# Recognition of a phosphatase surface by a helical minibinder

The target was the DSP-PTPase phosphatase fused to NAD+ kinase domain-containing protein from a Marinimicrobia bacterium, possibly represented here by a single domain.

Target sequence: MELEHIVNYRKVSDTISTAGQPTRSELELLSEKGFETVVNIAMDDSDGAIPEEEAILTGYGLEYHHIPVVWENPQQYQLGQFFDLMDTKKEEKTFVHCAKNYRVSAFMYLYYILRLGLDEKHAKGVMLPDWNPDQTWTDFIQTALNQA

Starting binder: MSSEERRRFFLEQAEILAKLMSEAKRRGDDRLFRALLRIKREVVRASGIDPREFYRVHRRYYRF

Predicted structure:
């Protein structure tokens, strides 16, 4: 089984991969591929959510963090929580996901530009290339960039 | 310690951890759960045993 089959999978760096919601068997694959931490920023009721995800991942010995971002109302404080968390995982192989890698694309883009200090072109490269944010997500991203 | 004895030792630790983690989660003791998880992670890493074995033990004793 290949990581690239996880919905909207992207390898962002040597230590960070992003995707949409893994299937139950794909959660096992994360352990097999040496991931140490999983960050989920989808809601518990998002399409494809696995209620036992934390129990499965921690049963394999992976660290699990959940920041439930409401699709229609992302919050700037959750971005701060995400930044602080990711700062602690710089030396770990980390898998970051939501339902479809749209919330994650926005959060990772902002992490790369605002916390890691990379240029716009480099930071844009971590996003899904086909994602066109709606007004809510466009406003969220612009607000984060203006408050930096 | 033999290879078989070492393997048995680590999987017995996994059983204990699954029970303790399940109780911590049931009680809402997040601090304890996280501490136990850190121990679990180190046990899995140090053992060299296939993590699927640890998951099977965990599933048997942890209440979802």
């Amino acid at each position: 089984m290949e990581l690239e089959h996880i919905v909207n999978y992207r390898k962002v760096s040597d230590t960070i991969s992003t995707a949409g919601q893994p299937t139950r068997s794909e959660l096992e694959l994360l352990s097999e591929k040496g991931f140490e931490t999983v960050v989920n920023i989808a809601m518990d009721d998002s399409d494809g959510a696995i209620p036992e995800e934390e129990a499965i991942l921690t049963g394999y010995g992976l660290e699990y963090h959940h920041i439930p971002v409401v699709w229609e109302n992302p919050q700037q404080y959750q971005l701060g929580q995400f930044f602080d968390l990711m700062d602690t995982k710089k030396e770990e192989k980390t898998f970051v996901h939501c339902a479809k890698n749209y919330r994650v694309s926005a959060f990772m883009y902002l992490y790369y530009i605002l916390r890691l200090g990379l240029d716009e072109k480099h930071a844009k490269g971590v996003m899904l290339p086909d994602w066109n944010p709606d007004q809510t997500w466009t406003d969220f991203i612009q607000t984060a960039l203006n408050q930096a | 310690m033999s290879s078989e004895e070492r393997r048995r030792f680590f999987l017995e630790q996994a059983e204990i951890l699954a029970k303790l983690m399940s109780e911590a989660k049931r009680r809402g003791d997040d601090r304890l759960f996280r501490a136990l998880l850190r121990i679990k992670r180190e046990v899995v890493r140090a053992s060299g045993i296939d993590p699927r074995e640890f998951y099977r033990v965990h599933r048997r004793y942890y209440r979802f």

All structures were modelled, and all effects on binding were predicted from those models rather than measured.

## Helix 2 and the target's acidic patch

The first mutant, F33R/R41N/P51R, ranked far lower than the starting design. On binder helix 2, R41 had formed salt bridges with target E36, E63 and E92, which a short, neutral asparagine cannot make. F33 and P51 had only grazed the target. The mutant could not be placed reliably, so its own contacts were unknown.

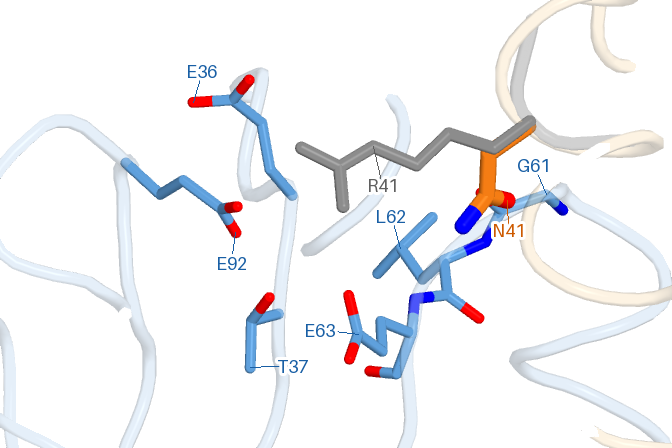
R41N laid onto the earlier pose near target E36, E63 and E92, with the old side chain gray, the new one orange and target residues blue. In every panel, a dashed line is a polar contact in that particular model; the text follows the consensus of the predictions, so the two can differ.

Predicted affinity was also far lower for R41E/H58Y/F64V, again without a dependable pose. Glutamate at binder position 41 would face the same acidic patch with a repelling charge. The other mutations altered H58, which had rested on target G59, and F64, which had lain against target E52 and A55.

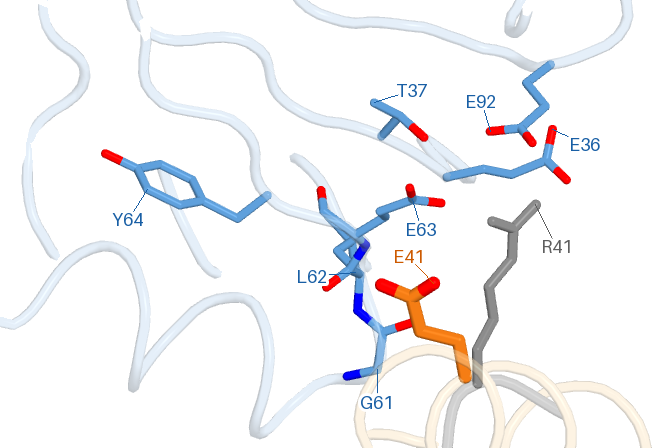
R41E laid onto the earlier pose near target E36, E63 and E92.

K40S/F64G was computed to be highly unfavorable. Binder K40 had hydrogen-bonded to the backbone of target G59 and packed against G61. Serine may be too short for this role, while glycine removed the terminal aromatic ring. No trustworthy pose emerged to test either explanation.

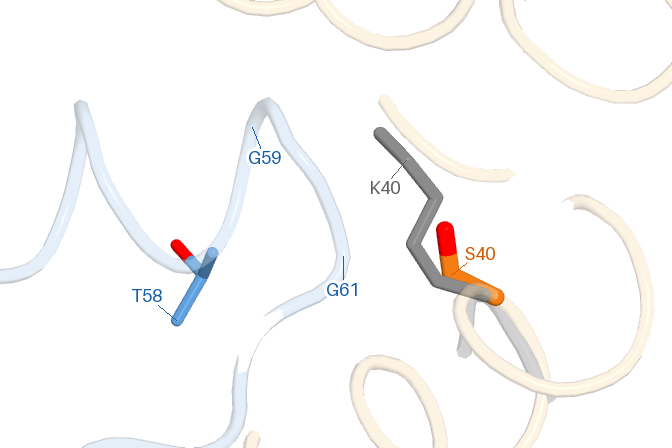
K40S laid onto the earlier pose beside target T58, G59 and G61.

## Around target T58 and G59

L37I/H58N ranked higher than the start and became the best design so far. Binder L37 had touched target T58 and E63, whereas isoleucine lay along G61, L62 and E63. On binder helix 3, N58 kept the histidine's packing on target G59 and added hydrogen bonds to T58 and the A55 backbone, a role suited to its compact amide. Binder M21, R34 and R38 gained contacts, although K40 lost its hydrogen bond and R41 its salt bridge to target E63. Either mutation could have supplied the gain.

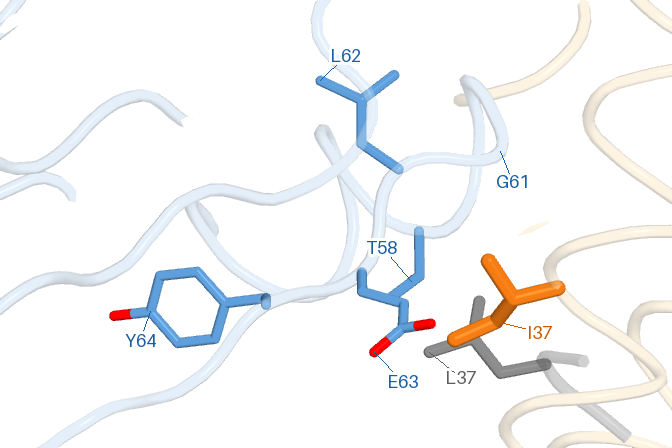
L37I beside target T58, G61, L62 and E63.

From this new design, I37L/K40Q/N58Q was expected to be a much weaker binder. Q40 hydrogen-bonded to the target's G59 backbone, but the longer amide at binder position 58 lost the asparagine's hydrogen bonds and merely touched target T58. Leucine gave up target L62 for T58, and the recent contacts of binder M21, R34 and R38 disappeared. Precise side-chain reach may matter here.

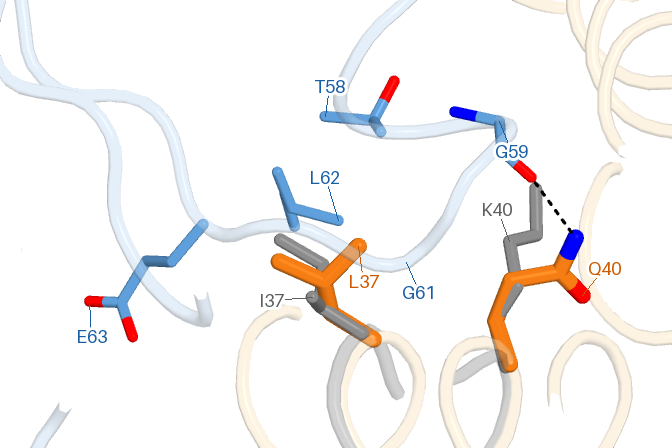
I37L and K40Q beside target G59, G61, L62 and E63.

The mutant F33Q/F54H/F64N ranked far lower than the best design so far. Binder positions 33 and 54 were marginal contacts before and after. N64 exchanged the phenylalanine's packing on target E54 for a hydrogen bond to the target's P51 backbone, and binder R52 lost its salt bridge to target E28. Replacing three aromatic hydrophobes with polar residues may also have disturbed the binder's fold.

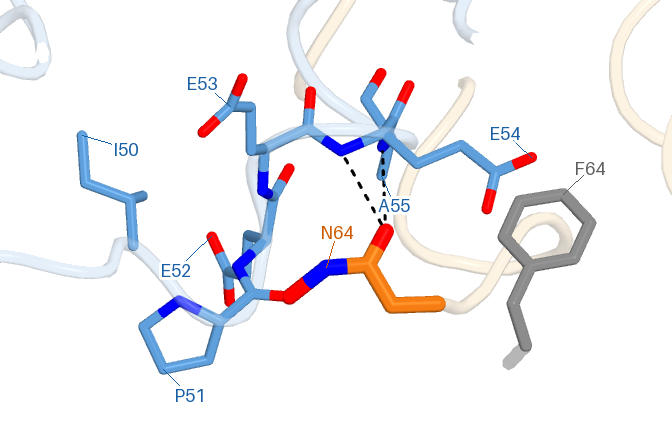
F64N near target P51, E52 and E54.

With I37T/R41S, predicted affinity fell sharply and the binder shifted. T37 only brushed target Y60 and G61. R41 had paired with target E36 and hydrogen-bonded to the backbones of E36 and G61, whereas S41 bonded to the Y60 backbone. Binder R34 took over the E36 salt bridge, but K25 lost its own with target E54. The smaller side chains apparently could not hold helix 2 in place.

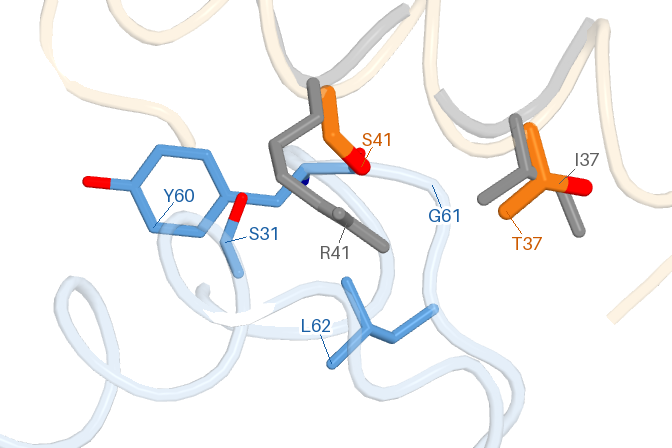
R41S and I37T near target S31, Y60 and G61, with the old binder laid onto the new pose.

## The surface around target Y60

K40Q/P51L/Y55A was computed to be highly favorable and was carried forward. Q40 added a hydrogen bond to the target's G59 backbone. On binder helix 3, P51 had touched only target Y60, but leucine also reached E28 and S31. Y55 had packed against target E52, A55 and I56, and the much smaller alanine sat against I56 and Y60, perhaps letting the helices fit more closely. Binder R59 gained a salt bridge to target E52, while R38 and R52 lost salt bridges and N58 lost its bond to target T58. K40Q had also appeared in a much lower-ranked mutant, so the gain could be credited only to the combination.

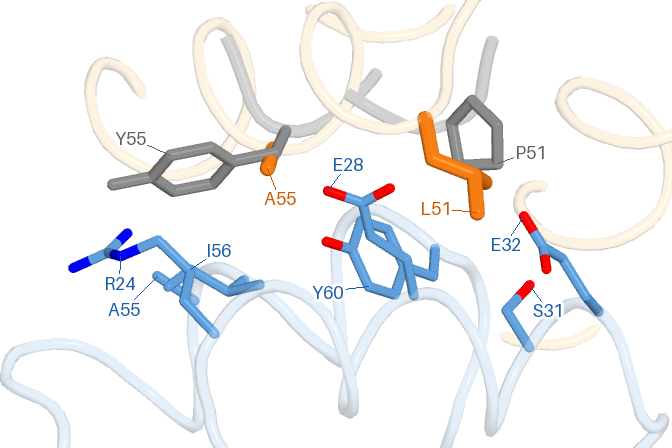
Y55A and P51L against target E28, S31, I56 and Y60.

R34K/Q40T/V44N ranked lower than this design. K34 still touched target E63 but came near the like charge of K89, and T40 lost the bond to the target's G59 backbone. Binder V44 had packed on target Y60; asparagine instead hydrogen-bonded to the G59 and Y60 backbones. Binder L51 also withdrew from target E28 and S31. The new polar contacts apparently did not repay what was lost.

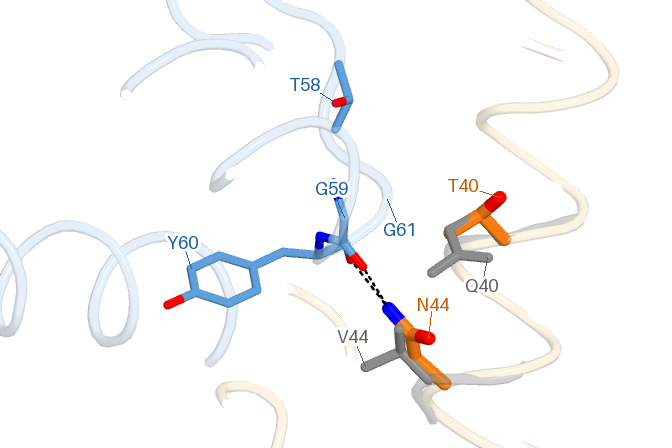
Q40T and V44N beside target G59, Y60 and G61.

A much weaker binder was expected from R34I/R41Q/L51N, whose pose was uncertain. It removed the charge that binder R41 offered target E36, replaced the arginine lying against target E63, and put a polar amide where leucine had covered target Y60. Any of these could have contributed.

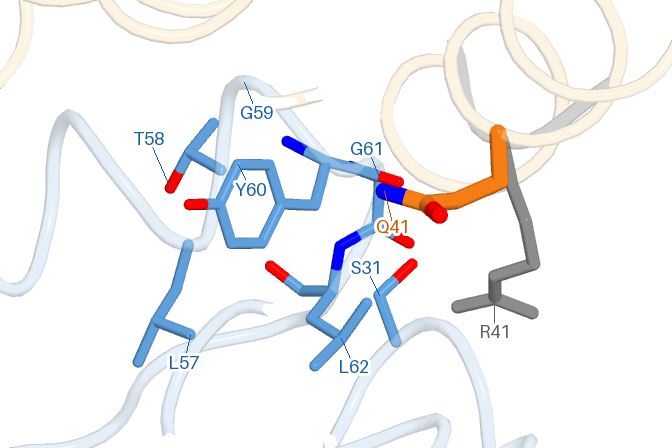
R41Q laid onto the earlier pose near target Y60, G61 and L62.

M21Y/K25F/L51Y likewise ranked far lower and could not be placed with confidence. On binder helix 1, M21 had touched target T58, and K25 had formed a salt bridge with E54 that phenylalanine cannot provide. Tyrosine may also have been too bulky for the site of L51.

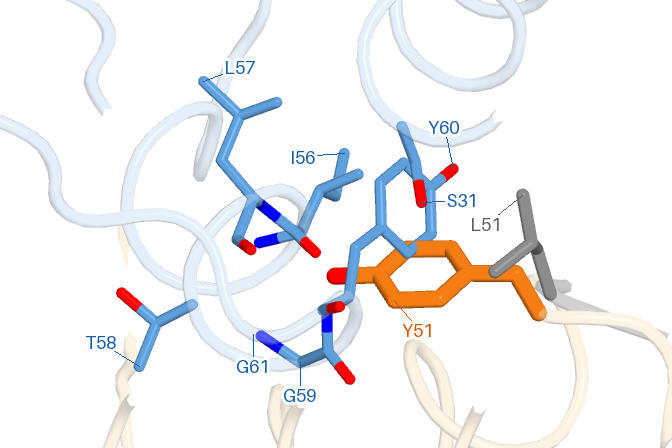
L51Y laid onto the earlier pose near target S31, I56 and Y60.

For R41Y/L51Y/R59E, predicted affinity was far lower, with no reliable model of the complex. The mutant repeated the bulky residue at binder position 51 and gave up the salt bridges from binder R41 to target E36 and from binder R59 to target E52. The new E59 would probably have repelled that glutamate.

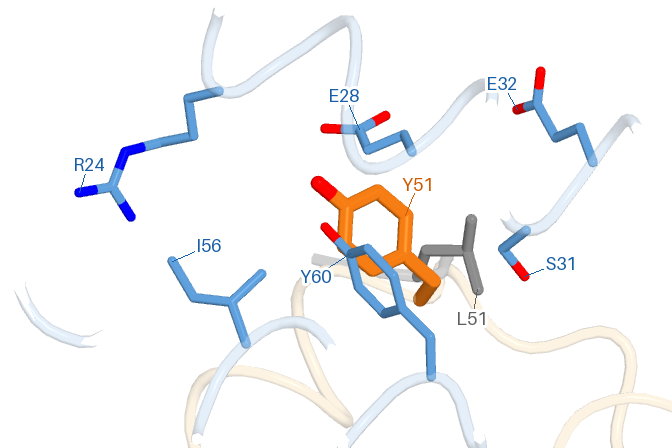
L51Y laid onto the earlier pose near target E28, S31, E32 and Y60.

## The charged borders

The chemically conservative R41K/R52K/F54L was computed to be strongly unfavorable and gave no convincing pose. Binder R52 had touched target E28, and F54 had scarcely met the target. Lysine preserved the charge at position 41 but lacks the branched guanidinium group with which arginine can engage several acceptors. Geometry may therefore matter there as well as charge, although R41K was not tested alone.

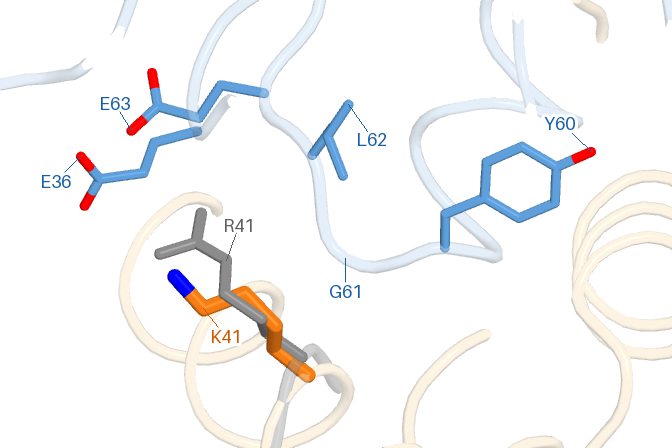
R41K laid onto the earlier pose near target E36, G61 and E63.

F33L/R52E/R59I ranked higher and replaced the best design so far. Binder position 33 made no consistent target contact with either residue. The binder's new E52 formed a salt bridge with target R24, despite lying near E28. I59 gave up the arginine's salt bridge to target E52 but kept its packing on E52 and I56, and no longer put a positive charge near R24. Both changes plausibly suited this basic spot on an otherwise acidic surface. Binder N58 also regained its hydrogen bond to target T58, while M21 largely left that residue.

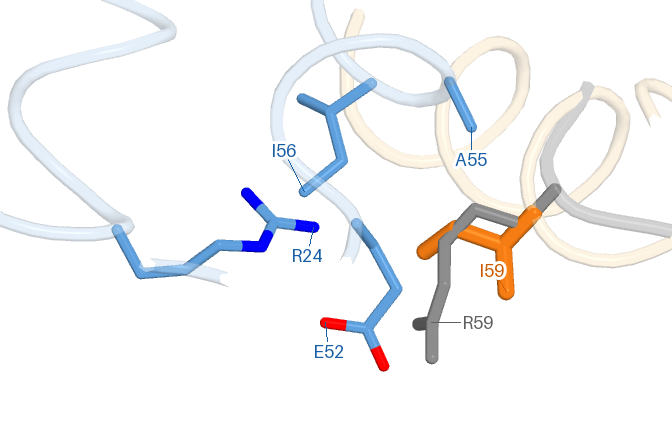
R59I beside target R24, E52 and I56.

Relative to this design, K25E/N58F/I59F had far lower predicted affinity and no dependable pose. Binder E25 would repel its former partner, target E54. F58 could not reproduce the asparagine's hydrogen bonds to target A55 and T58, and adjacent aromatic rings may have crowded the target helix.

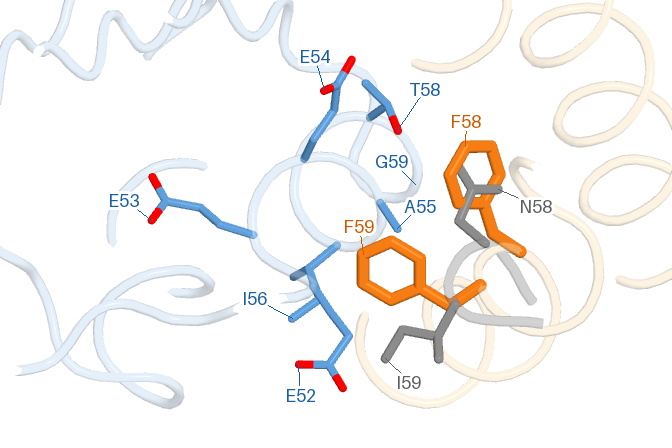
I59F and N58F laid onto the earlier pose near target A55, I56, T58 and G59.

## Packing on the target's helix and strand

M21R/I37L/A55G ranked far lower than the best design so far. R21 only skimmed target T58 and G59, L37 touched the same residues as isoleucine, and G55 loosened the packing on target I56 and Y60. Binder R38 lost a salt bridge to target E92. These modest changes did not readily explain so large a drop.

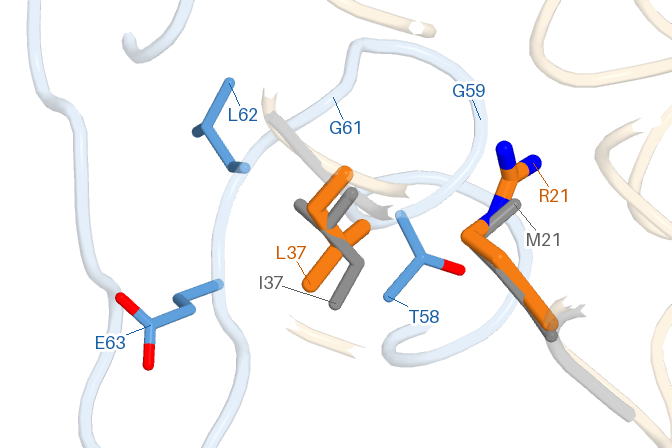
I37L and M21R near target T58, G59, L62 and E63.

Predicted affinity was about unchanged for R34K/A55G, which was not carried forward. As before, K34 kept contact with target E63 while approaching K89, and G55 only grazed target I56 and Y60. Their tolerance together suggested that the earlier losses involving them arose mainly from the accompanying mutations.

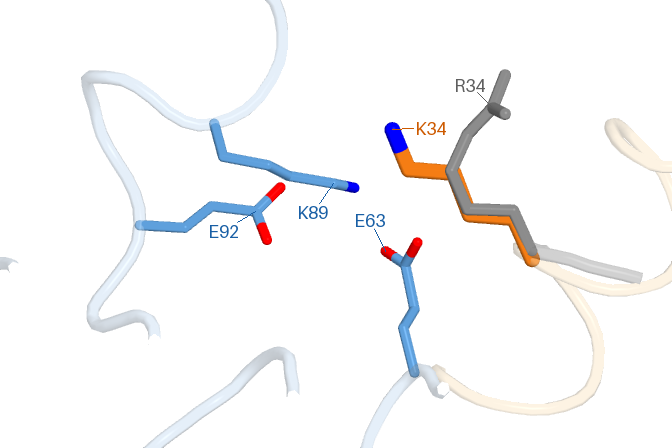
R34K near target E63, K89 and E92.

R34Y/V44Y was expected to be a much weaker binder. Y34 kept the packing on target E63 and added a hydrogen bond to H65, but Y44 lost the valine's contact with target Y60. Binder R38 parted from target E92 and Q40 from G61. The larger rings may have upset the seating of helix 2.

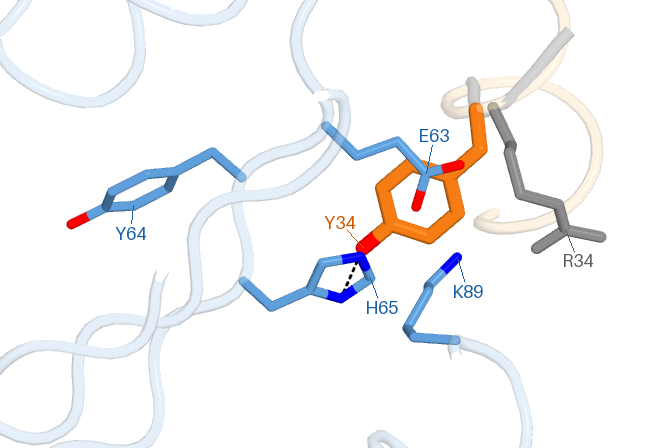
R34Y near target E63, H65 and K89.

## What the target asks of a binder

The best design overall combined L37I/H58N, K40Q/P51L/Y55A and F33L/R52E/R59I. It ranked far higher than the start, and its interface was modelled with confidence.

Final binder: MSSEERRRFFLEQAEILAKLMSEAKRRGDDRLLRALIRIQREVVRASGIDLEEFARVNIRYYRF

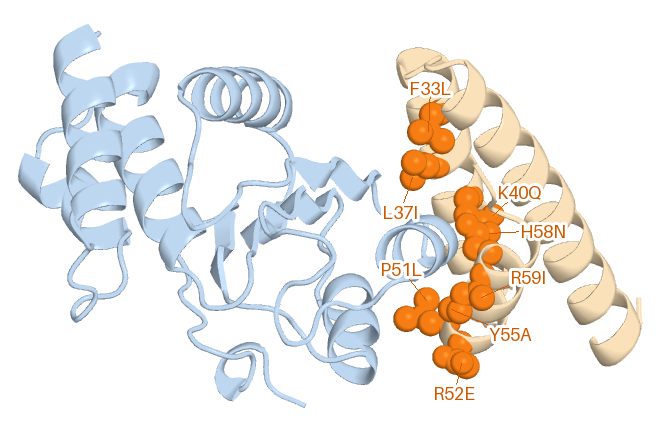
The final complex, with the target pale blue, the binder pale orange and side chains that differ from the start as orange spheres.

The predictions favored close packing along the target segment from E54 to E63, although every mutant combined mutations and single-position preferences remain inferences. Binder I37 covered target T58 and G61 to E63, while binder V44, L51 and a small residue at 55 surrounded target Y60. Binder I59 packed on target I56, and Y62 and F64 on target E54. Amides of suitable length, binder Q40 and N58, hydrogen-bonded to the backbones of target G59 and A55, respectively.

Around this core, the predictions favored locally matched charges: binder R41 for target E36, R38 for target E63 and E92, K25 for target E54, and a glutamate at binder position 52 for target R24. They argued most consistently against replacing R41, since every mutant that did so, even with lysine, ranked far lower. Losing K25, introducing aromatic rings at binder positions 44, 51 or 58, and exchanging the central hydrophobes for polar residues also accompanied lower predicted affinity.